User: What surface does this 68-residue minibinder cover on its target, a CBS domain-containing protein from Halobacteria?

Target: MDDVFVGSLMSSPVYTVRPDTAVQVVGSTMLDRGIGSAIVVDEEGRLEGILTATDFVRIVAESDDTDATVGDVMSTDLVTVTADEHIQTAANLVIEHGFHHLPVVDGETVIGVVTTTDLTAYISDRVTPTPN

Starting binder: RLRELIRELGAESPEKEIFLRLLVRFVRRLKARGISEEKAVEESRMAARKHGFDPDDAEIIAREAYAQ

Modelled complex:
Amino acid sequence: MDDVFVGSLMSSPVYTVRPDTAVQVVGSTMLDRGIGSAIVVDEEGRLEGILTATDFVRIVAESDDTDATVGDVMSTDLVTVTADEHIQTAANLVIEHGFHHLPVVDGETVIGVVTTTDLTAYISDRVTPTPN
Amino acid sequence: RLRELIRELGAESPEKEIFLRLLVRFVRRLKARGISEEKAVEESRMAARKHGFDPDDAEIIAREAYAQ
């Protein structure tokens, strides 16, 4: 009872896109909204992949194709969490896998995303008021 | 009913309405894990504050979702 759950820290709703969306459109939207990831879903809202700001560094470095779609470049080796898991579980997954964005799912449906920034901001806020 | 509450409390923005619908899913999962109603309300209020929504609105939704 003494911990916080993923559902309290996740960002919800999330920016979702289809796999056939042009990468440039996604990048522009992420810049306009100040967000670090786009969750890739099918037409029923099922998780297909993720595209992060860090992925754009890779895309630019490889400079292959300005016509690339999200499906061409997205990460599909995904680790997810559920909203009723403790934040410690999410933190351990970030450390174990080196991922900075974890999709939050309910069954097959994406309901949010939790990030290292979310976890760090929570920990920082709680540690600040403990002078001794 | 829960749907009516979500429409009423979320009328100010589509983002809030979607947030409240997803909050119901969160609360139901907490209940299924045996988390108390009061803890689920605390979690829901925290989620609302993170998104800049009224935590009292989140509490109303969480209690109704927990009851069902």
């Amino acid at each position: 009872m003494d911990d916080v759950f993923v559902g309290s820290l996740m960002s919800s709703p999330v920016y979702t896109v289809r796999p056939d969306t042009a990468v440039q459109v996604v990048g522009s939207t992420m810049l306009d909204r100040g967000i670090g990831s786009a969750i890739v879903v099918d037409e029923e809202g099922r998780l297909e992949g993720i595209l992060t700001a860090t992925d754009f560094v890779r895309i630019v470095a490889e400079s292959d194709d300005t016509d690339a779609t999200v499906g061409d470049v997205m990460s599909t080796d995904l680790v997810t969490v559920t909203a009723d898991e403790h934040i410690q579980t999410a933190a351990n997954l970030v450390i174990e896998h080196g991922f900075h964005h974890l999709p939050v799912v309910d069954g097959e449906t994406v309901i949010g995303v939790v990030t290292t920034t979310d976890l760090t901001a929570y920990i920082s806020d709680r540690v600040t008021p403990t002078p001794n | 009913r829960l749907r009516e509450l979500i429409r009423e409390l979320g009328a100010e923005s589509p983002e809030k309405e979607i947030f409240l619908r997803l909050l119901v899913r969160f609360v139901r999962r907490l209940k299924a894990r045996g988390i108390s109603e009061e803890k689920a309300v605390e979690e829901s209020r925290m989620a609302a504050r993170k998104h800049g929504f009224d935590p009292d609105d989140a509490e109303i939704i969480a209690r109704e979702a927990y009851a069902q």

Reply: Two binder helices cover the target's N-terminal stretch from Asp3 to Pro13, the loop around Asp84, and the strand residues Asp106 and Ile111. The structures and binding effects are all predicted, and none of these binders has been made or tested. Each mutant is compared with the parent, the best design so far.

User: Binder Leu30 rests against target Phe5 and Asp84. Would L30Y strengthen the grip?

Reply: No, it weakens the predicted grip. The mutant has no reliable pose, so the reason is a guess: tyrosine may be too bulky here.

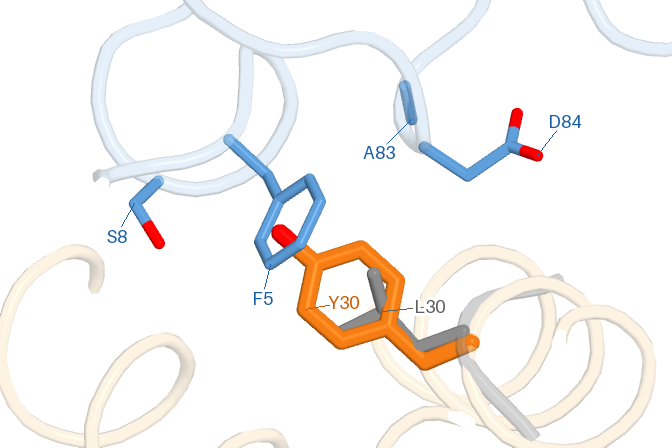
L30Y overlaid on the parent's pose, with the old side chain gray, the new one orange, and target residues including Phe5 and Asp84 blue. These views use one predicted model apiece and draw its polar contacts as dashes; some don't hold up in repeat predictions, and the text doesn't count them.

User: Binder Leu22 touches target Ile111. Can you tell me whether L22T damages the interface?

Reply: No, predicted binding benefits greatly, and the change carries forward. Thr22 still touches Ile111 and hydrogen-bonds to target Ser12, while binder Glu15 reaches target Pro13. A small polar residue probably fits this spot better, although binder Lys39 and Lys50 give up some contact.

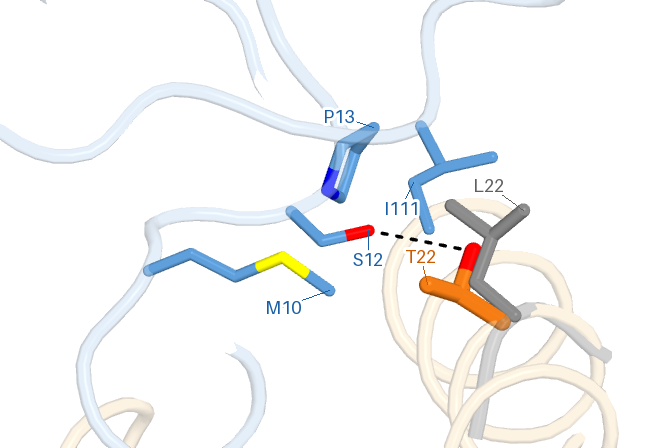
L22T beside target Ser12, Pro13 and Ile111.

User: Back at binder Leu30, against target Phe5 and Asp84, which way does L30Q move binding?

Reply: Sharply downward in the prediction, with no dependable placement on the target. Taken with tyrosine, this suggests that Phe5 prefers a modestly sized, nonpolar neighbor.

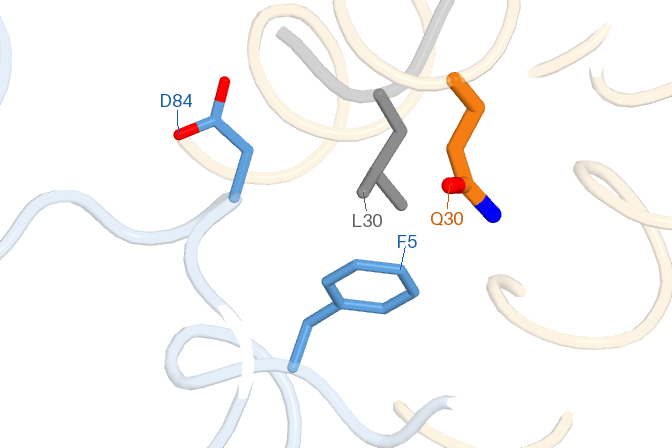
L30Q beside target Phe5 and Asp84.

User: Binder Arg33 forms a salt bridge with target Asp84 and hydrogen-bonds to its backbone. Does R33Y strengthen or weaken the complex?

Reply: It greatly weakens the modelled complex. No trustworthy pose emerges, plausibly because tyrosine lacks the positive charge that pairs with Asp84.

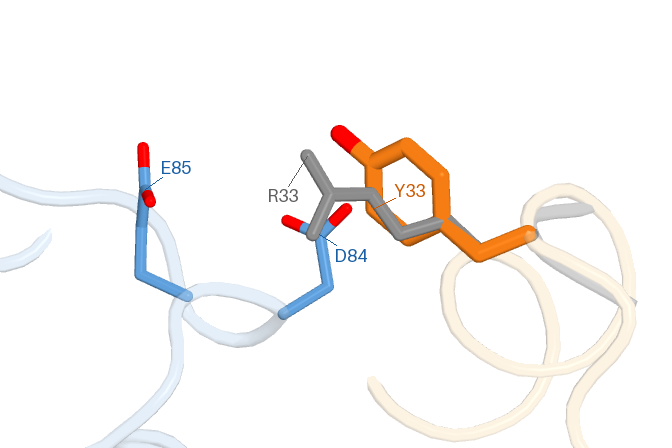
R33Y overlaid on the parent's pose, near target Asp84 and Glu85.

User: Binder Arg25 makes a salt bridge with target Asp106. Is R25H predicted to strengthen or weaken binding?

Reply: It is predicted to weaken it. His25 hydrogen-bonds to Asp106, but the mostly neutral ring probably replaces the charge pair only in part.

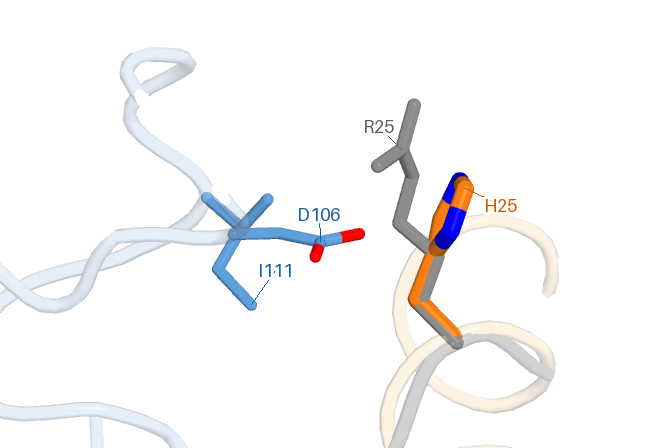
R25H beside target Asp106 and Ile111.

User: Binder Ala47 lies against target Ser8. Would A47L tighten the hold?

Reply: No, the computed hold is far weaker, and the binder's position becomes uncertain. Its helix probably passes too close to Ser8 to admit leucine.

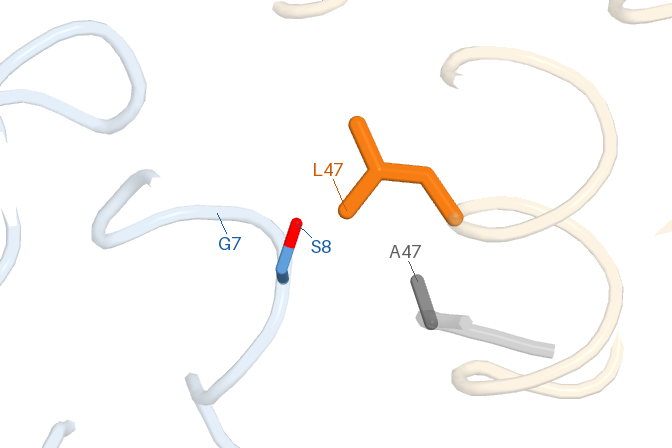
A47L beside target Gly7 and Ser8.

User: Binder Arg29 touches target Thr82 and forms salt bridges with Asp84 and Asp106. Does R29Y damage the interface?

Reply: Yes, predicted binding suffers badly. Without a reliable pose, this mutant alone cannot separate the cost of losing the charge from that of adding a ring.

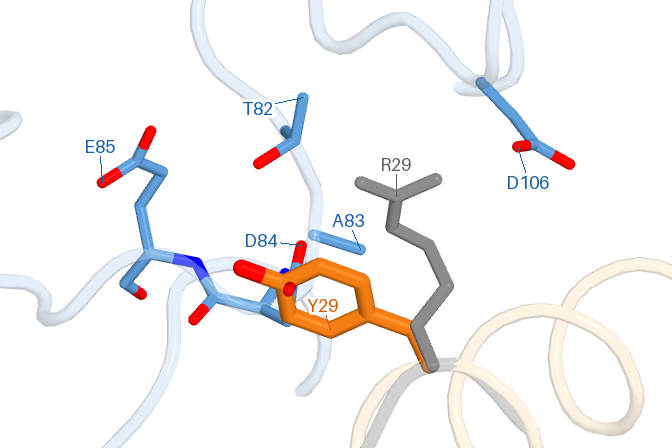
R29Y overlaid on the parent's pose, near target Thr82, Asp84 and Asp106.

User: Binder Phe26 nestles among target Phe5, Gly7, Ser8 and Ala83. In which direction does F26H shift binding?

Reply: Steeply downward, as modelled, with no convincing bound arrangement. The smaller, polar histidine likely fills this hollow poorly.

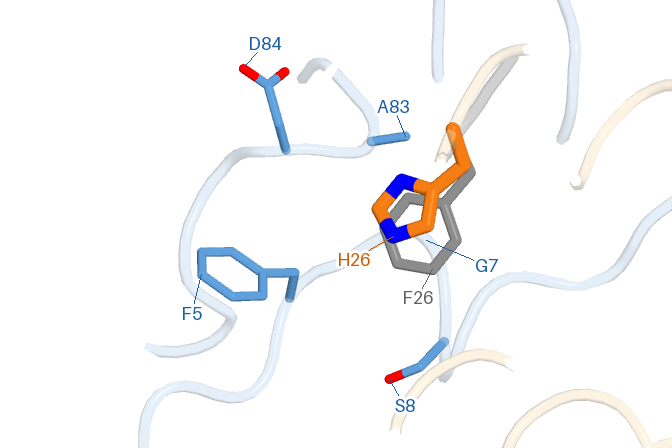
F26H overlaid on the parent's pose, among target Phe5, Gly7, Ser8 and Ala83.

User: Binder Glu43 lies along target Val4 and Phe5, hydrogen-bonding to the Phe5 backbone and to Ser8. Does E43W strengthen or weaken the complex?

Reply: It is expected to weaken it severely. The binder has no settled position, perhaps because tryptophan crowds the site and cannot reproduce those hydrogen bonds.

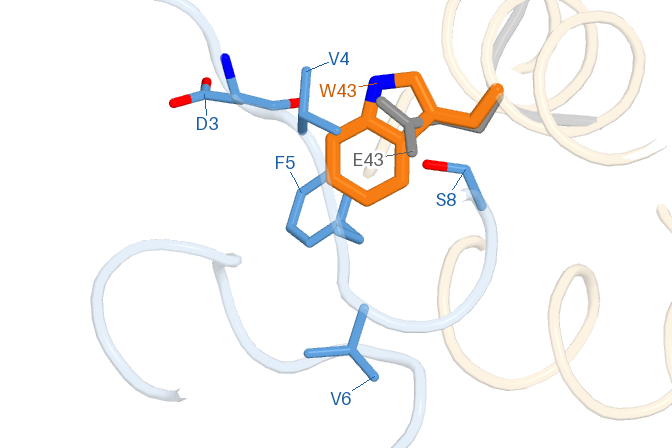
E43W overlaid on the parent's pose, near target Val4, Phe5 and Ser8.

User: Returning to binder Arg25, paired with target Asp106, is R25Y predicted to strengthen or weaken binding?

Reply: It is predicted to weaken it greatly, leaving no credible pose. Both rings tried here fall short, which suggests that Asp106 favors a long, positively charged partner.

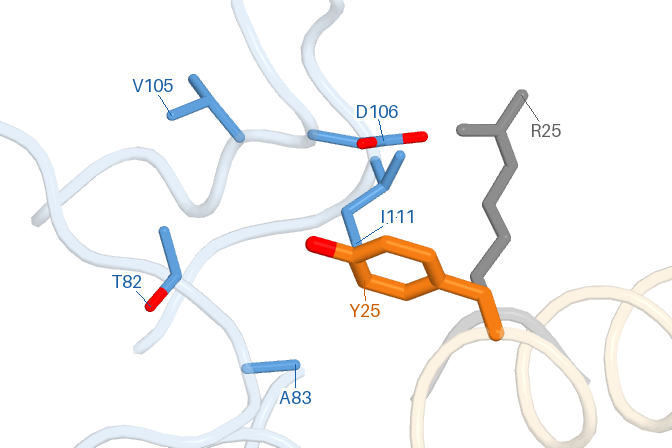
R25Y beside target Thr82, Asp106 and Ile111.

User: Binder His51 touches target Ser11 and hydrogen-bonds to the Ser12 backbone. Would H51N strengthen the grip?

Reply: Yes, it strengthens predicted binding, so L22T/H51N becomes the parent. Asn51 hydrogen-bonds to the backbones of both target Met10 and Ser12, and its compact amide seems to match this loop better. Binder Thr22 loses its contact with Ser12, so that hydrogen bond appears dispensable.

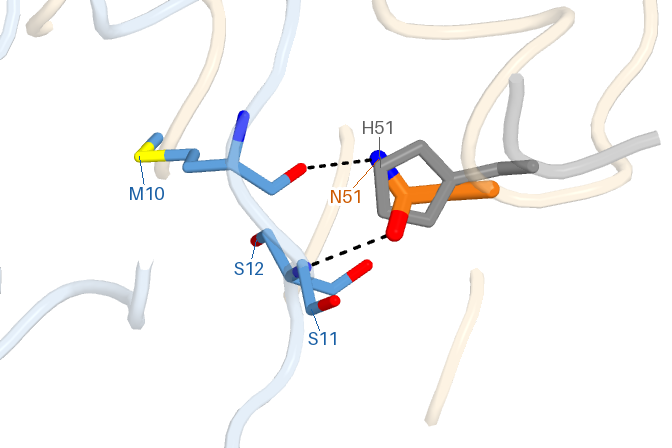
H51N beside target Met10, Ser11 and Ser12.

User: Binder Arg29 still pairs with target Asp84 and Asp106. Does R29L harm the interface?

Reply: No, predicted binding holds about level, and the parent keeps arginine. Leu29 rests on Asp84 without either salt bridge, so tyrosine's trouble here probably comes from shape more than lost charge.

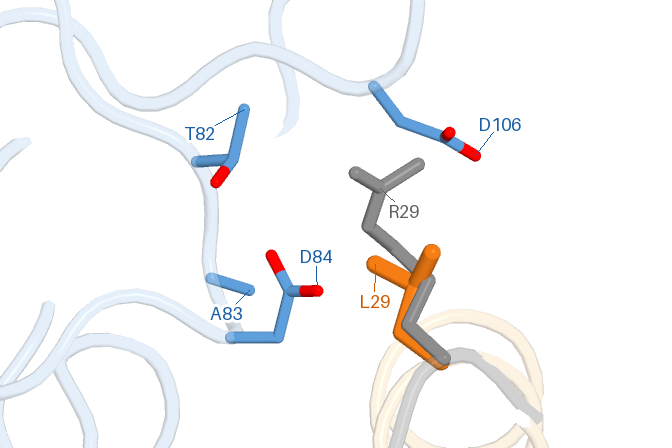
R29L beside target Asp84 and Asp106.

User: Binder Glu43 contacts target Val4, Phe5 and Ser8. Which way does binding go with E43D?

Reply: Downward: computed binding deteriorates. Asp43 stays against Ser8 but loses Val4 and Phe5, including the hydrogen bond to the Phe5 backbone. The shorter arm may place its carboxylate poorly.

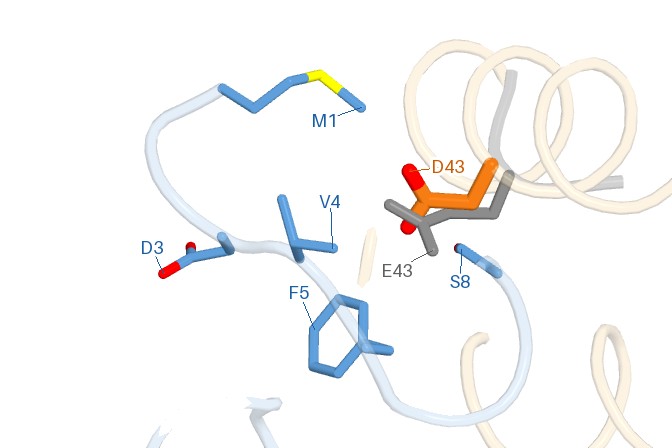
E43D beside target Asp3, Val4, Phe5 and Ser8.

User: Ile35, in a binder loop, touches target Phe5. Does I35V strengthen or weaken the complex?

Reply: It does neither in the prediction, so isoleucine stays. Val35 also touches Phe5, suggesting that the extra carbon adds little.

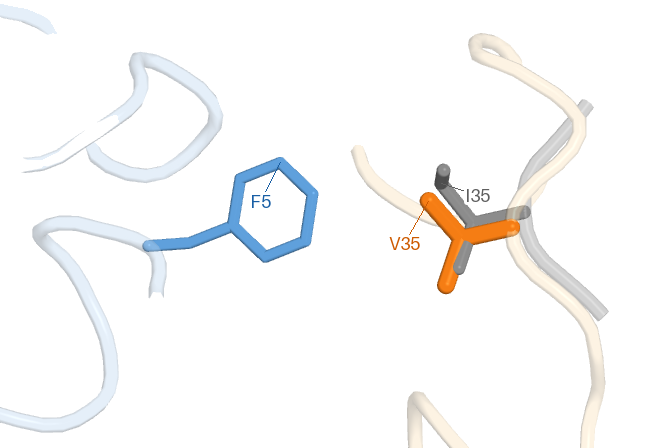
I35V beside target Phe5.

User: Binder Phe19 now sits against target Ser12. Is F19Y predicted to strengthen or weaken binding?

Reply: It is predicted to weaken it. Tyr19 keeps Ser12 and adds target Pro13, with small shifts at binder Glu43 and Lys50. These contacts do not explain the decline.

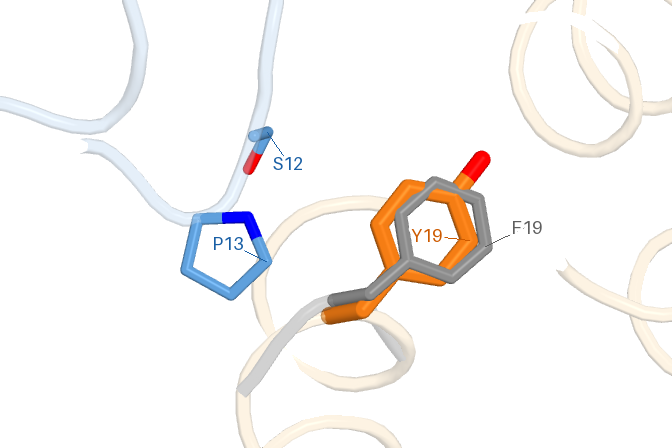
F19Y beside target Ser12 and Pro13.

User: Binder Glu43 still hydrogen-bonds to target Ser8 and the Phe5 backbone. Would E43N improve the hold?

Reply: Yes, modelled binding strengthens, and the change joins the parent. Asn43 keeps both bonds and adds one to the backbone of target Asp3, while binder Lys39 trades its bond to that backbone for a salt bridge with Asp3. Unlike the similarly sized aspartate, asparagine can donate a hydrogen bond and brings no negative charge to this acidic patch, which may explain the difference.

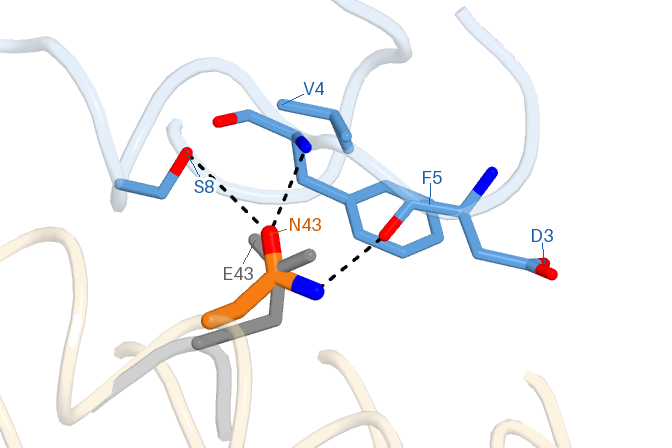
E43N beside target Asp3, Phe5 and Ser8.

User: Binder Arg33 holds both the side chain and backbone of target Asp84. Does R33W damage the interface?

Reply: Yes, binding is expected to suffer heavily. Trp33 hydrogen-bonds to Asp84, but the salt bridge and backbone bond disappear, and binder Lys50 loses a hydrogen bond to target Ser11. As with tyrosine, an aromatic ring seems a poor substitute for arginine's charge and reach.

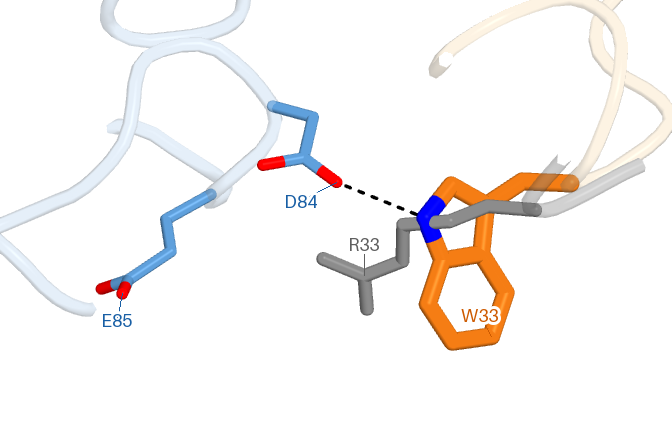
R33W beside target Asp84 and Glu85.

User: Which design comes out best overall?

Reply: L22T/E43N/H51N, which has a confidently modelled interface and is predicted to bind far better than the start.

Its sequence: RLRELIRELGAESPEKEIFLRTLVRFVRRLKARGISEEKAVENSRMAARKNGFDPDDAEIIAREAYAQ

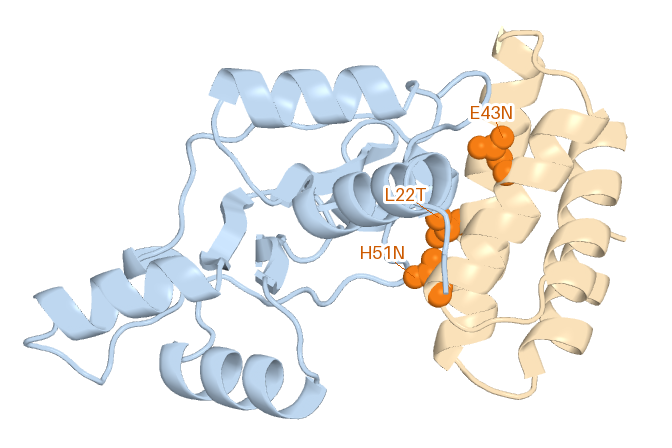
The whole final complex, with the target pale blue, the binder pale orange, and the side chains changed by L22T/E43N/H51N as orange spheres.

User: What does this target want from a binder?

Reply: The predictions favor a nonpolar center, with binder Phe26 and Leu30 against target Phe5, and either isoleucine or valine at binder position 35. Beside it, they favor binder Arg25 and Arg33 paired with target Asp106 and Asp84, while binder position 29 accepts arginine or leucine. Elsewhere they prefer compact side chains: binder Thr22 by target Ile111, binder Ala47 against target Ser8, and neutral amides at binder positions 43 and 51 to hydrogen-bond with the target's backbone.

On the binder, they argue against the aromatic replacements tried at positions 25, 29, 30, 33 and 43, added polarity at 19, 26 or 30, aspartate at 43, and extra bulk at 47.